Our target was a DUF6881 domain-containing protein from Streptomycetaceae, possibly just one domain of the full protein. The site combined a hydrophobic patch, formed by strands and a neighbouring helix, with loops rich in acidic residues.

This was the target sequence: MEHWKVEWFHESETDPTLIYSEIGEDGYEVRKVHQYRDGRLLRSDEWHESREIGLSEVPVGTIEEVARQPEFAAIRVQLAEFEHFWTTATWPSP

We began from this helical minibinder of 86 residues: QKALAERRRKRREKRAKKRAERAKRGEKPLKGAEGQAAFKELLQEVKEQGLLTDTEMRLWIYDTAGADYGEAKDALEDRLEELAEQ

A model of the two together, with the target as the first chain:
């Protein structure tokens, strides 16, 4: 498993500005956390999603491919950092 | 909850089959800046048709940043079909 921290640079007041992803060996997301501008944290997994947050429908590629794009800053992080955000986050509303 | 996981699994299987069919036809993946630009245009068209919100379009851009165009397009079409049936 890998864990990514991705900062997302955009002007939207309602979209996430930080995304943490747990990525399996097949390239699919297993768990995901959104952080919003107001600090709210939502989490998603295979069993819990909404129109606001959900796991990728495709393998996510490499962190290098993501990081090349000017709107993203992506780094690998340790499980402990991911788990901190995961356990703090709440499930999305149905 | 189990219904959600089952639908996701079925979509992954469908896309794996389509991927294999593209490979049999000798279609090469369209990755990188060219593939991403093409997919962003498709997303903009779908959003202008009212089928995605701005937020959804941006999340699709994030999720598919490393994917090839064919994979991203198949996934989007499968998802839109599912939403239309709800």
């Amino acid at each position: 498993m890998e864990h990514w921290k991705v900062e997302w640079f955009h002007e939207s007041e309602t979209d996430p500005t930080l995304i943490y992803s747990e990525i399996g060996e097949d390239g699919y997301e297993v768990r995901k956390v959104h952080q919003y501008r107001d600090g709210r944290l939502l989490r998603s997994d295979e069993w819990h999603e909404s129109r606001e947050i959900g796991l990728s429908e495709v393998p996510v590629g490499t962190i290098e491919e993501v990081a090349r794009q000017p709107e993203f800053a992506a780094i690998r992080v340790q499980l402990a950092e991911f788990e901190h955000f995961w356990t703090t986050a709440t499930w999305p509303s149905p | 909850q189990k219904a959600l996981a089952e639908r996701r699994r079925k979509r992954r299987e469908k896309r794996a089959k389509k991927r294999a069919e593209r490979a049999k036809r000798g279609e090469k993946p369209l990755k990188g800046a060219e593939g991403q630009a093409a997919f962003k245009e498709l997303l903009q068209e779908v959003k202008e048709q009212g089928l995605l919100t701005d937020t959804e379009m941006r999340l699709w851009i994030y999720d598919t940043a490393g994917a090839d165009y064919g994979e991203a397009k198949d996934a989007l079409e499968d998802r839109l079909e599912e939403l239309a049936e709800q």

All structures here were predicted, and every verdict on binding was computed from them rather than measured. Each round made a substitution in the parent sequence, meaning the best binder up to that point.

Round 1 was A75->R, in the binder's fourth helix, where alanine just grazed target E57 and V58. Predicted affinity fell, and alanine stayed. The variant could not be placed on the target with confidence, so there were no reliable contacts to explain why.

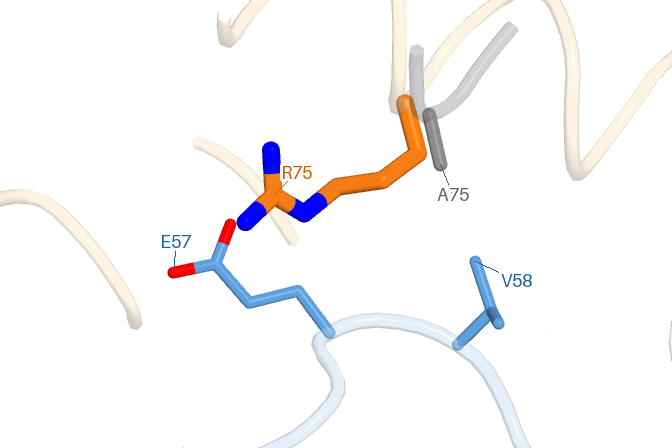
A75->R beside target E57 and V58, with the old side chain gray, the new one orange and target residues blue. Only one of the repeated predictions is pictured each time, with dashes for its possible hydrogen bonds; the text counts only contacts that most of the models share.

In round 2 came L51->W, at a loop leucine that brushed target R51. Predicted affinity was essentially unchanged, so the parent sequence stood. Tryptophan found no lasting partner, suggesting that its extra surface went unused.

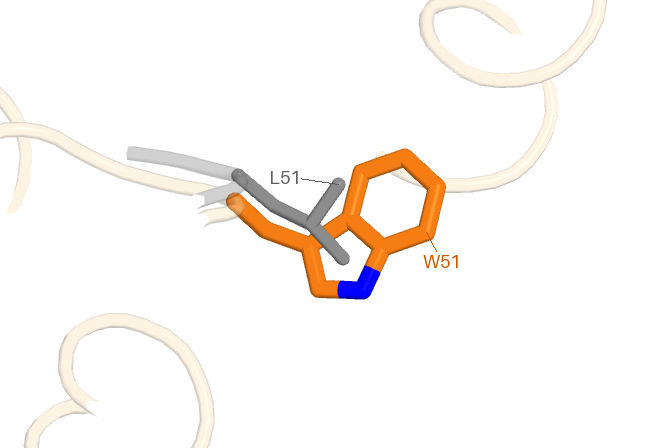
L51->W, with no target residue near enough to draw.

Round 3, R8->N, replaced a first-helix arginine that formed a salt bridge with target E49. This left predicted affinity about level and was not kept. Asparagine only skimmed target E46, while binder A67 gained packing against target V58, so the bridge was either dispensable or compensated for.

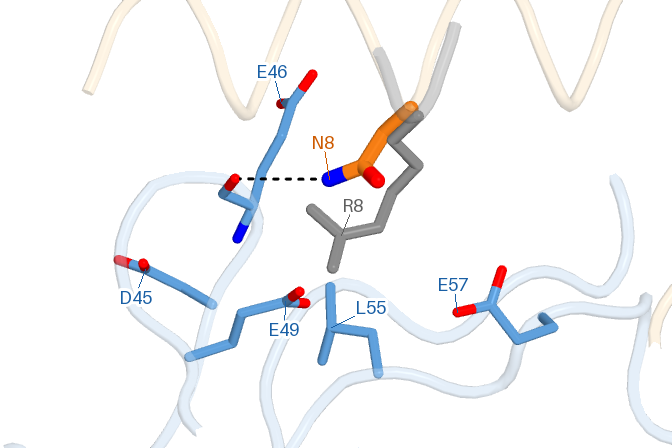
R8->N among target D45, E46, E49, L55 and E57.

One turn along, round 4 tried R12->V, where arginine rested against target Y28. Predicted affinity held steady, and arginine remained. Valine also lay against Y28, so a short hydrocarbon side chain apparently sufficed for that packing.

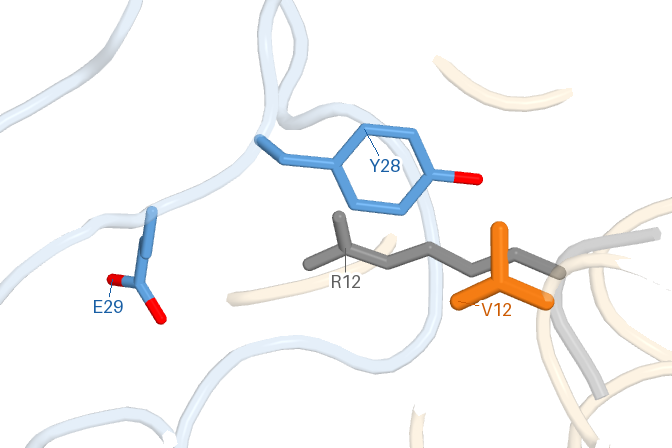
R12->V beside target Y28 and E29.

Round 5 made L4->K, at a first-helix leucine lying against target W47 and E49. There was no real shift in predicted affinity, and the substitution was set aside. Lysine kept only a glancing contact with E49, hinting that the leucine's packing contributed little.

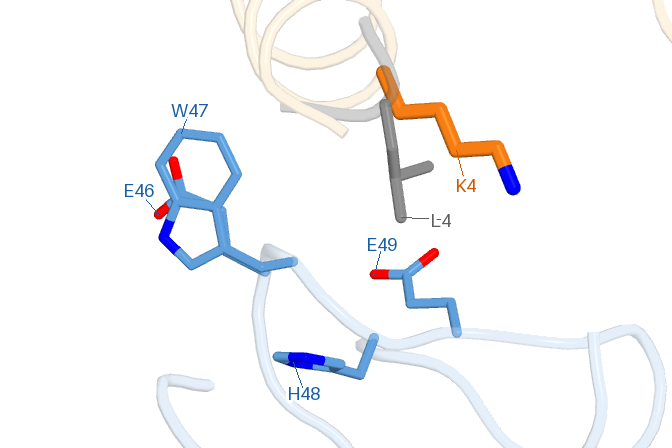
L4->K near target E46, W47, H48 and E49.

Round 6 took us to the third helix with L59->I, where leucine nestled against target W8, P16 and H34. Predicted affinity stayed about the same, and leucine was retained. Isoleucine, which branches closer to the backbone, only lightly touched target W8, H34, R51 and E52. A snug fit here seemed unnecessary.

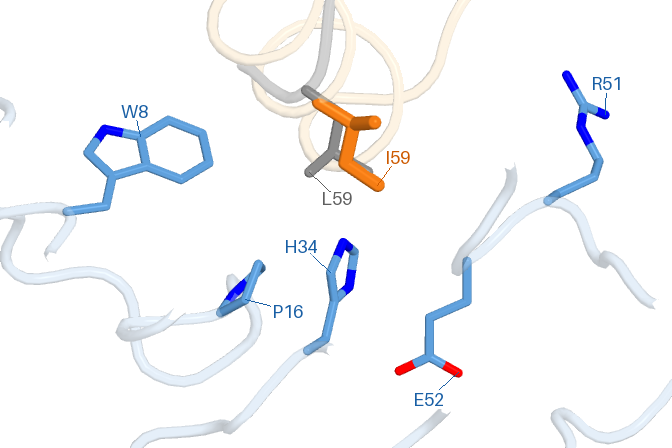
L59->I among target W8, P16, H34, R51 and E52.

Round 7 was R15->Q, at a first-helix arginine that formed a salt bridge with target E57 and a hydrogen bond to its backbone. Predicted affinity rose, and this became the parent sequence. Glutamine kept the backbone bond and added a hydrogen bond to target Y28. Elsewhere, binder R19 gained a hydrogen bond to Y28, and binder R12 to the backbone of target E29. An amide can both donate and accept hydrogen bonds, and this network probably outweighed the lost charge pair.

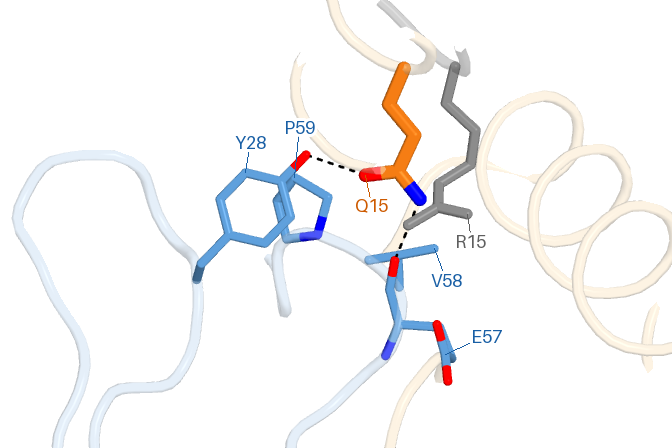
R15->Q beside target Y28, E57, V58 and P59.

Round 8, R19->V, changed the first-helix arginine now bonded to target Y28. Down went predicted affinity, and arginine stayed. Valine made no steady contact, and binder R12 lost its bond to the backbone of target E29. Short and nonpolar, valine presumably could not sustain the network.

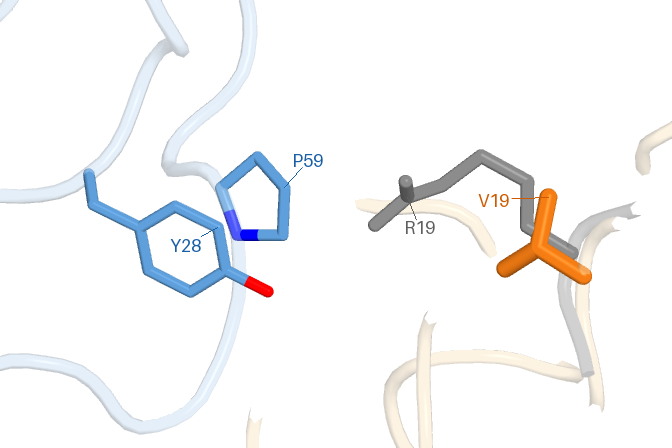
R19->V near target Y28 and P59.

In round 9, A65->M altered the loop after the third helix, where alanine sat against target V66 and F72 and bonded through its backbone to target Q69. Predicted affinity rose sharply, and methionine joined the parent sequence. It packed against V66, Q69 and F72, its long, flexible side chain probably covering this largely hydrophobic surface more fully. A new salt bridge from binder R8 to target E57 may also have helped.

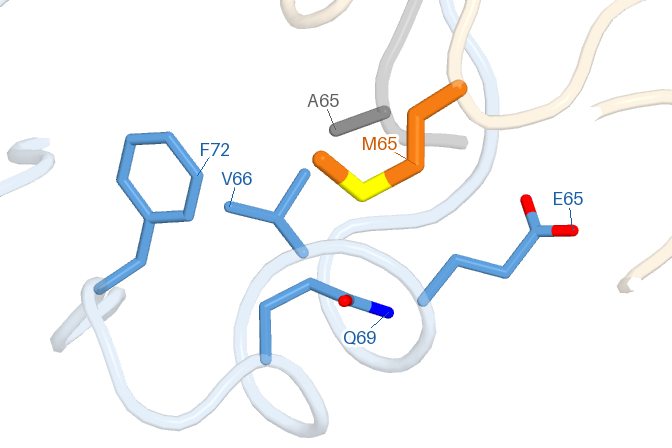
A65->M among target E65, V66, Q69 and F72.

Round 10 brought D63->E in the third helix. The aspartate formed a salt bridge with target K32 and pressed against target S56, close to the like charge of target E29. The result was a steep fall in predicted affinity, so aspartate remained. Glutamate had the same partners, leaving the fall unexplained by contacts. Perhaps its extra carbon fitted poorly.

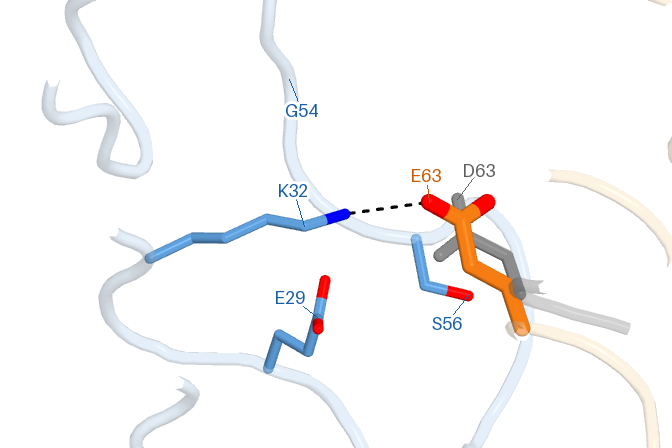
D63->E beside target E29, K32, G54 and S56.

Round 11 tried Q15->F, at the glutamine that leaned on target Y28 and hydrogen-bonded to both that tyrosine and the backbone of target E57. Predicted affinity fell, and glutamine was kept. Phenylalanine merely grazed E57, and binder R8 and R12 lost their bonds to the target backbone. A ring without polar groups was apparently no replacement for the amide.

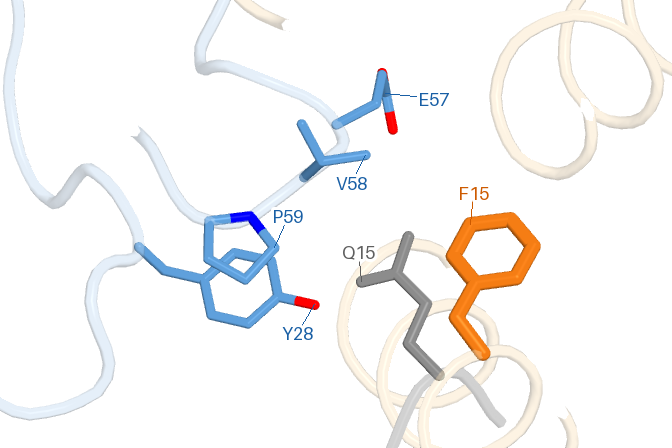
Q15->F near target Y28, E57, V58 and P59.

With W60->H, round 12 replaced a third-helix tryptophan lying against target E57. Predicted affinity dropped a long way, leaving the parent sequence in place. Histidine held no consistent contact, and the salt bridge from binder R79 to target E49 disappeared. The smaller ring probably could not span the space that tryptophan had filled.

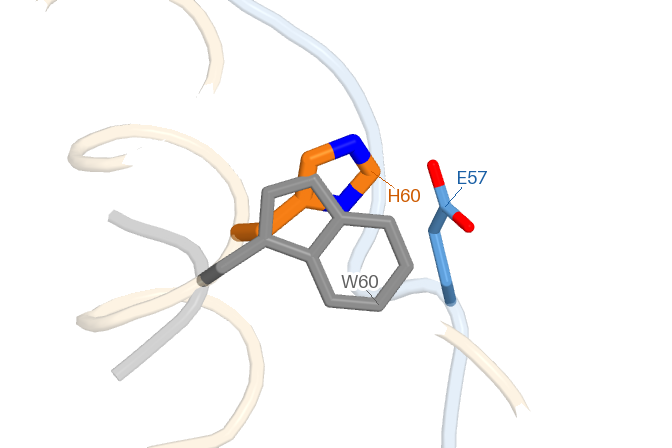
W60->H beside target E57.

Round 13 was Q36->K, at a second-helix glutamine with no stable target contact in the parent sequence. A rise in predicted affinity followed, and lysine was carried forward. It hydrogen-bonded to target Q69 and formed a salt bridge with target E71, while binder K31 paired with target E65. Positive charge seemed to suit this acidic edge, even though binder T55 let go of target T14 and D15.

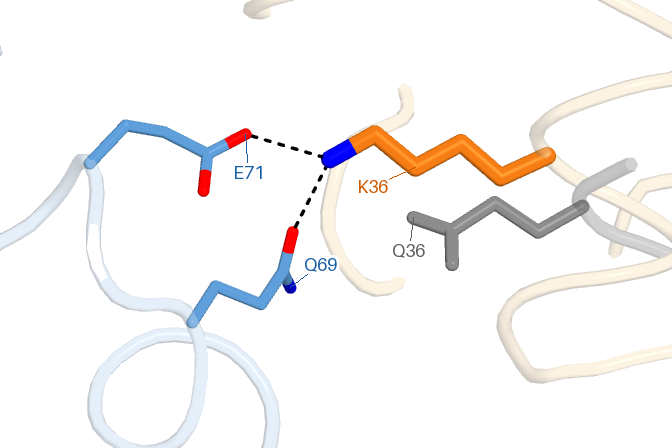
Q36->K near target Q69 and E71.

In round 14, Y62->E changed a third-helix tyrosine seated against target V6, W8, I19 and F72. Predicted affinity fell heavily, and tyrosine stayed. Glutamate still touched W8 and I19, and gained a salt bridge to target K32 and a hydrogen bond to target H34, but lost V6 and F72. The new bonds probably could not repay the cost of replacing a ring with a charge in a hydrophobic patch.

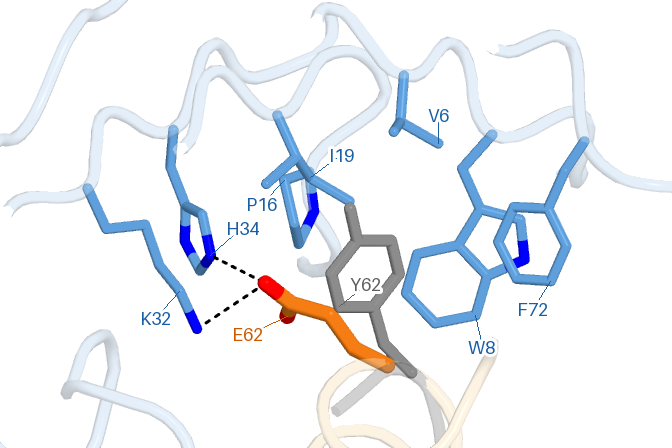
Y62->E among target V6, W8, I19, K32, H34 and F72.

Round 15 made L83->W, at a fourth-helix leucine without a regular target partner. Predicted affinity declined, and the substitution was discarded. Tryptophan reached target R51, but binder Q15 lost its packing against target Y28, and binder R12 and R19 lost their hydrogen bonds to the target. The local gain may have come at the first helix's expense.

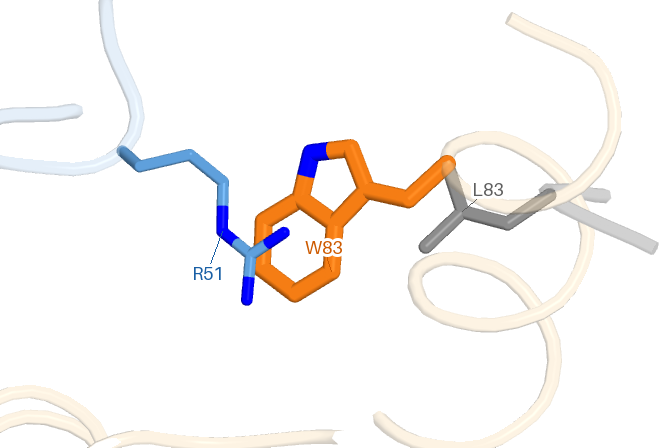
L83->W beside target R51.

Round 16, D63->K, returned to the aspartate paired with target K32, next to target S56 and E29. The fall in predicted affinity was large, and aspartate was retained. Lysine preserved the S56 contacts and formed a salt bridge with target E57, but gave up K32. Both its length and its positive charge near that target lysine probably counted against it.

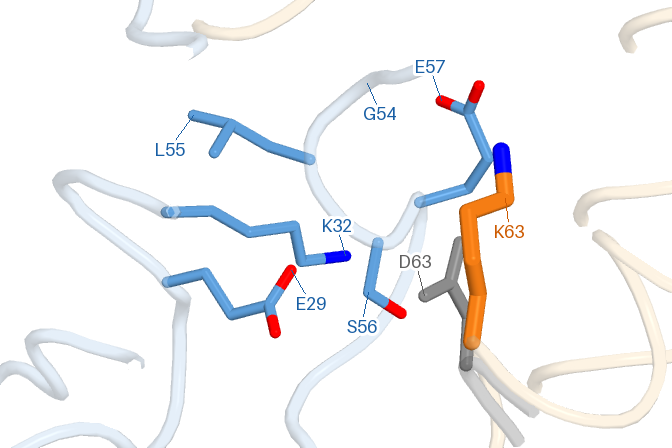
D63->K among target E29, K32, S56 and E57.

Round 17 tried E56->Q, at a third-helix glutamate that lay along target R51 in a salt bridge. Predicted affinity went down, so glutamate stayed. Glutamine offered R51 only a hydrogen bond. Since the two side chains are similar in size, the missing charge was the likely cause, although contacts with target Y28 were lost too.

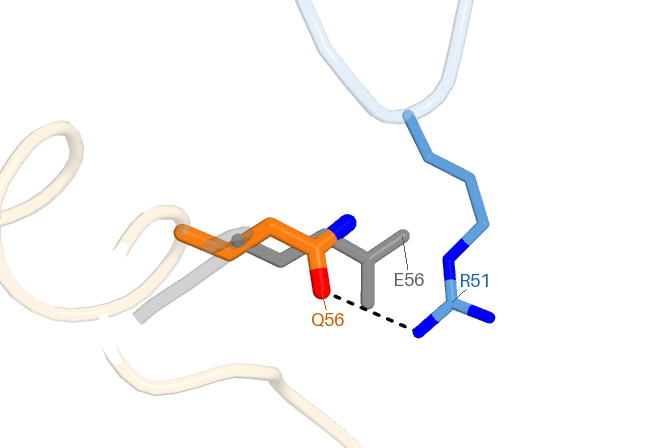
E56->Q beside target R51.

Round 18 made D63->N, again at the aspartate that bridged to target K32 and rested on target S56. Predicted affinity fell, and the parent sequence stood. Asparagine kept the S56 contacts and hydrogen-bonded to K32 and the backbone of target G54, while binder Y62 slipped off target V6 and F72. This fall was milder than those with glutamate or lysine, suggesting that short length mattered most and negative charge added to it.

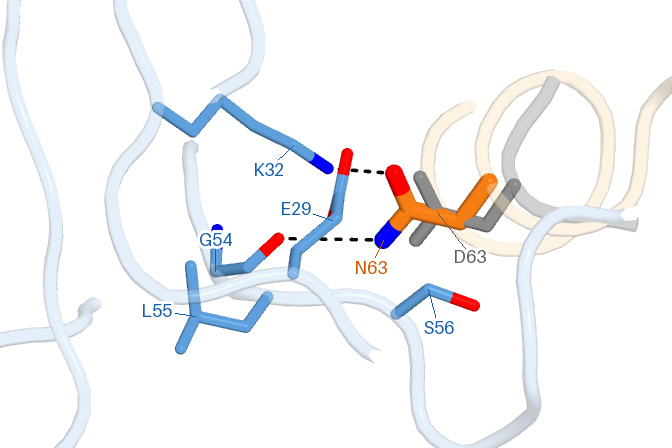
D63->N near target E29, K32, G54, L55 and S56.

In round 19, G66->W replaced a loop glycine that skimmed target V60, G61, E65, V66 and Q69. Predicted affinity plunged, and glycine remained. Tryptophan packed along target V58, P59, V60 and G61, while binder K31 lost hold of target E65. The added packing did not explain the result. Possibly the loop needed glycine's small size or backbone freedom.

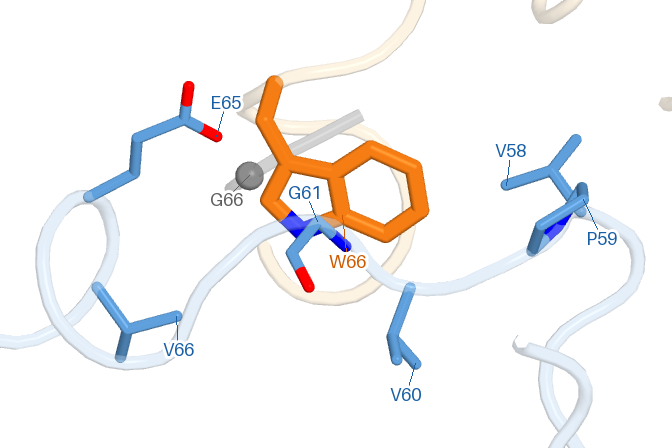
G66->W among target V58, P59, V60, G61, E65 and V66.

The best design overall was therefore R15->Q + A65->M + Q36->K, with predicted affinity far above that of the starting binder.

This was its sequence: QKALAERRRKRREKQAKKRAERAKRGEKPLKGAEGKAAFKELLQEVKEQGLLTDTEMRLWIYDTMGADYGEAKDALEDRLEELAEQ

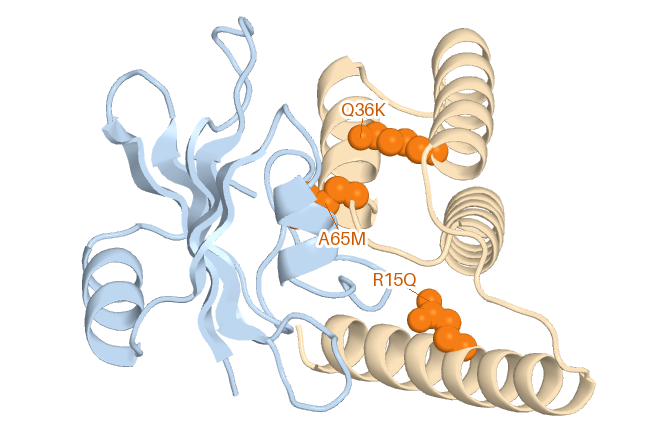
The whole final complex, with the target pale blue, the binder pale orange and the side chains from R15->Q + A65->M + Q36->K as orange spheres.

So what did this target want from a binder? The predictions favored substantial packing side chains in and just after the third helix: binder Y62 on target V6, W8, I19 and F72, binder M65 on target V66 and F72, and binder W60 against target E57. Beside these, they favored a short acid at binder position 63 facing target K32, and glutamate at binder position 56 facing target R51. Farther out, they preferred the hydrogen bonds of binder Q15 and R19 around target Y28, and the positive charge of binder K36 next to target E71.

Binder positions 4, 8, 12, 51 and 59 each tolerated the substitution tried there. The changes to avoid in the binder, according to the predictions, were an acid at 62, a smaller ring at 60, a longer or neutral side chain at 63, loss of charge at 56, nonpolar replacements at 15 or 19, arginine at 75, and tryptophan at 66 or 83, even though it made new contacts.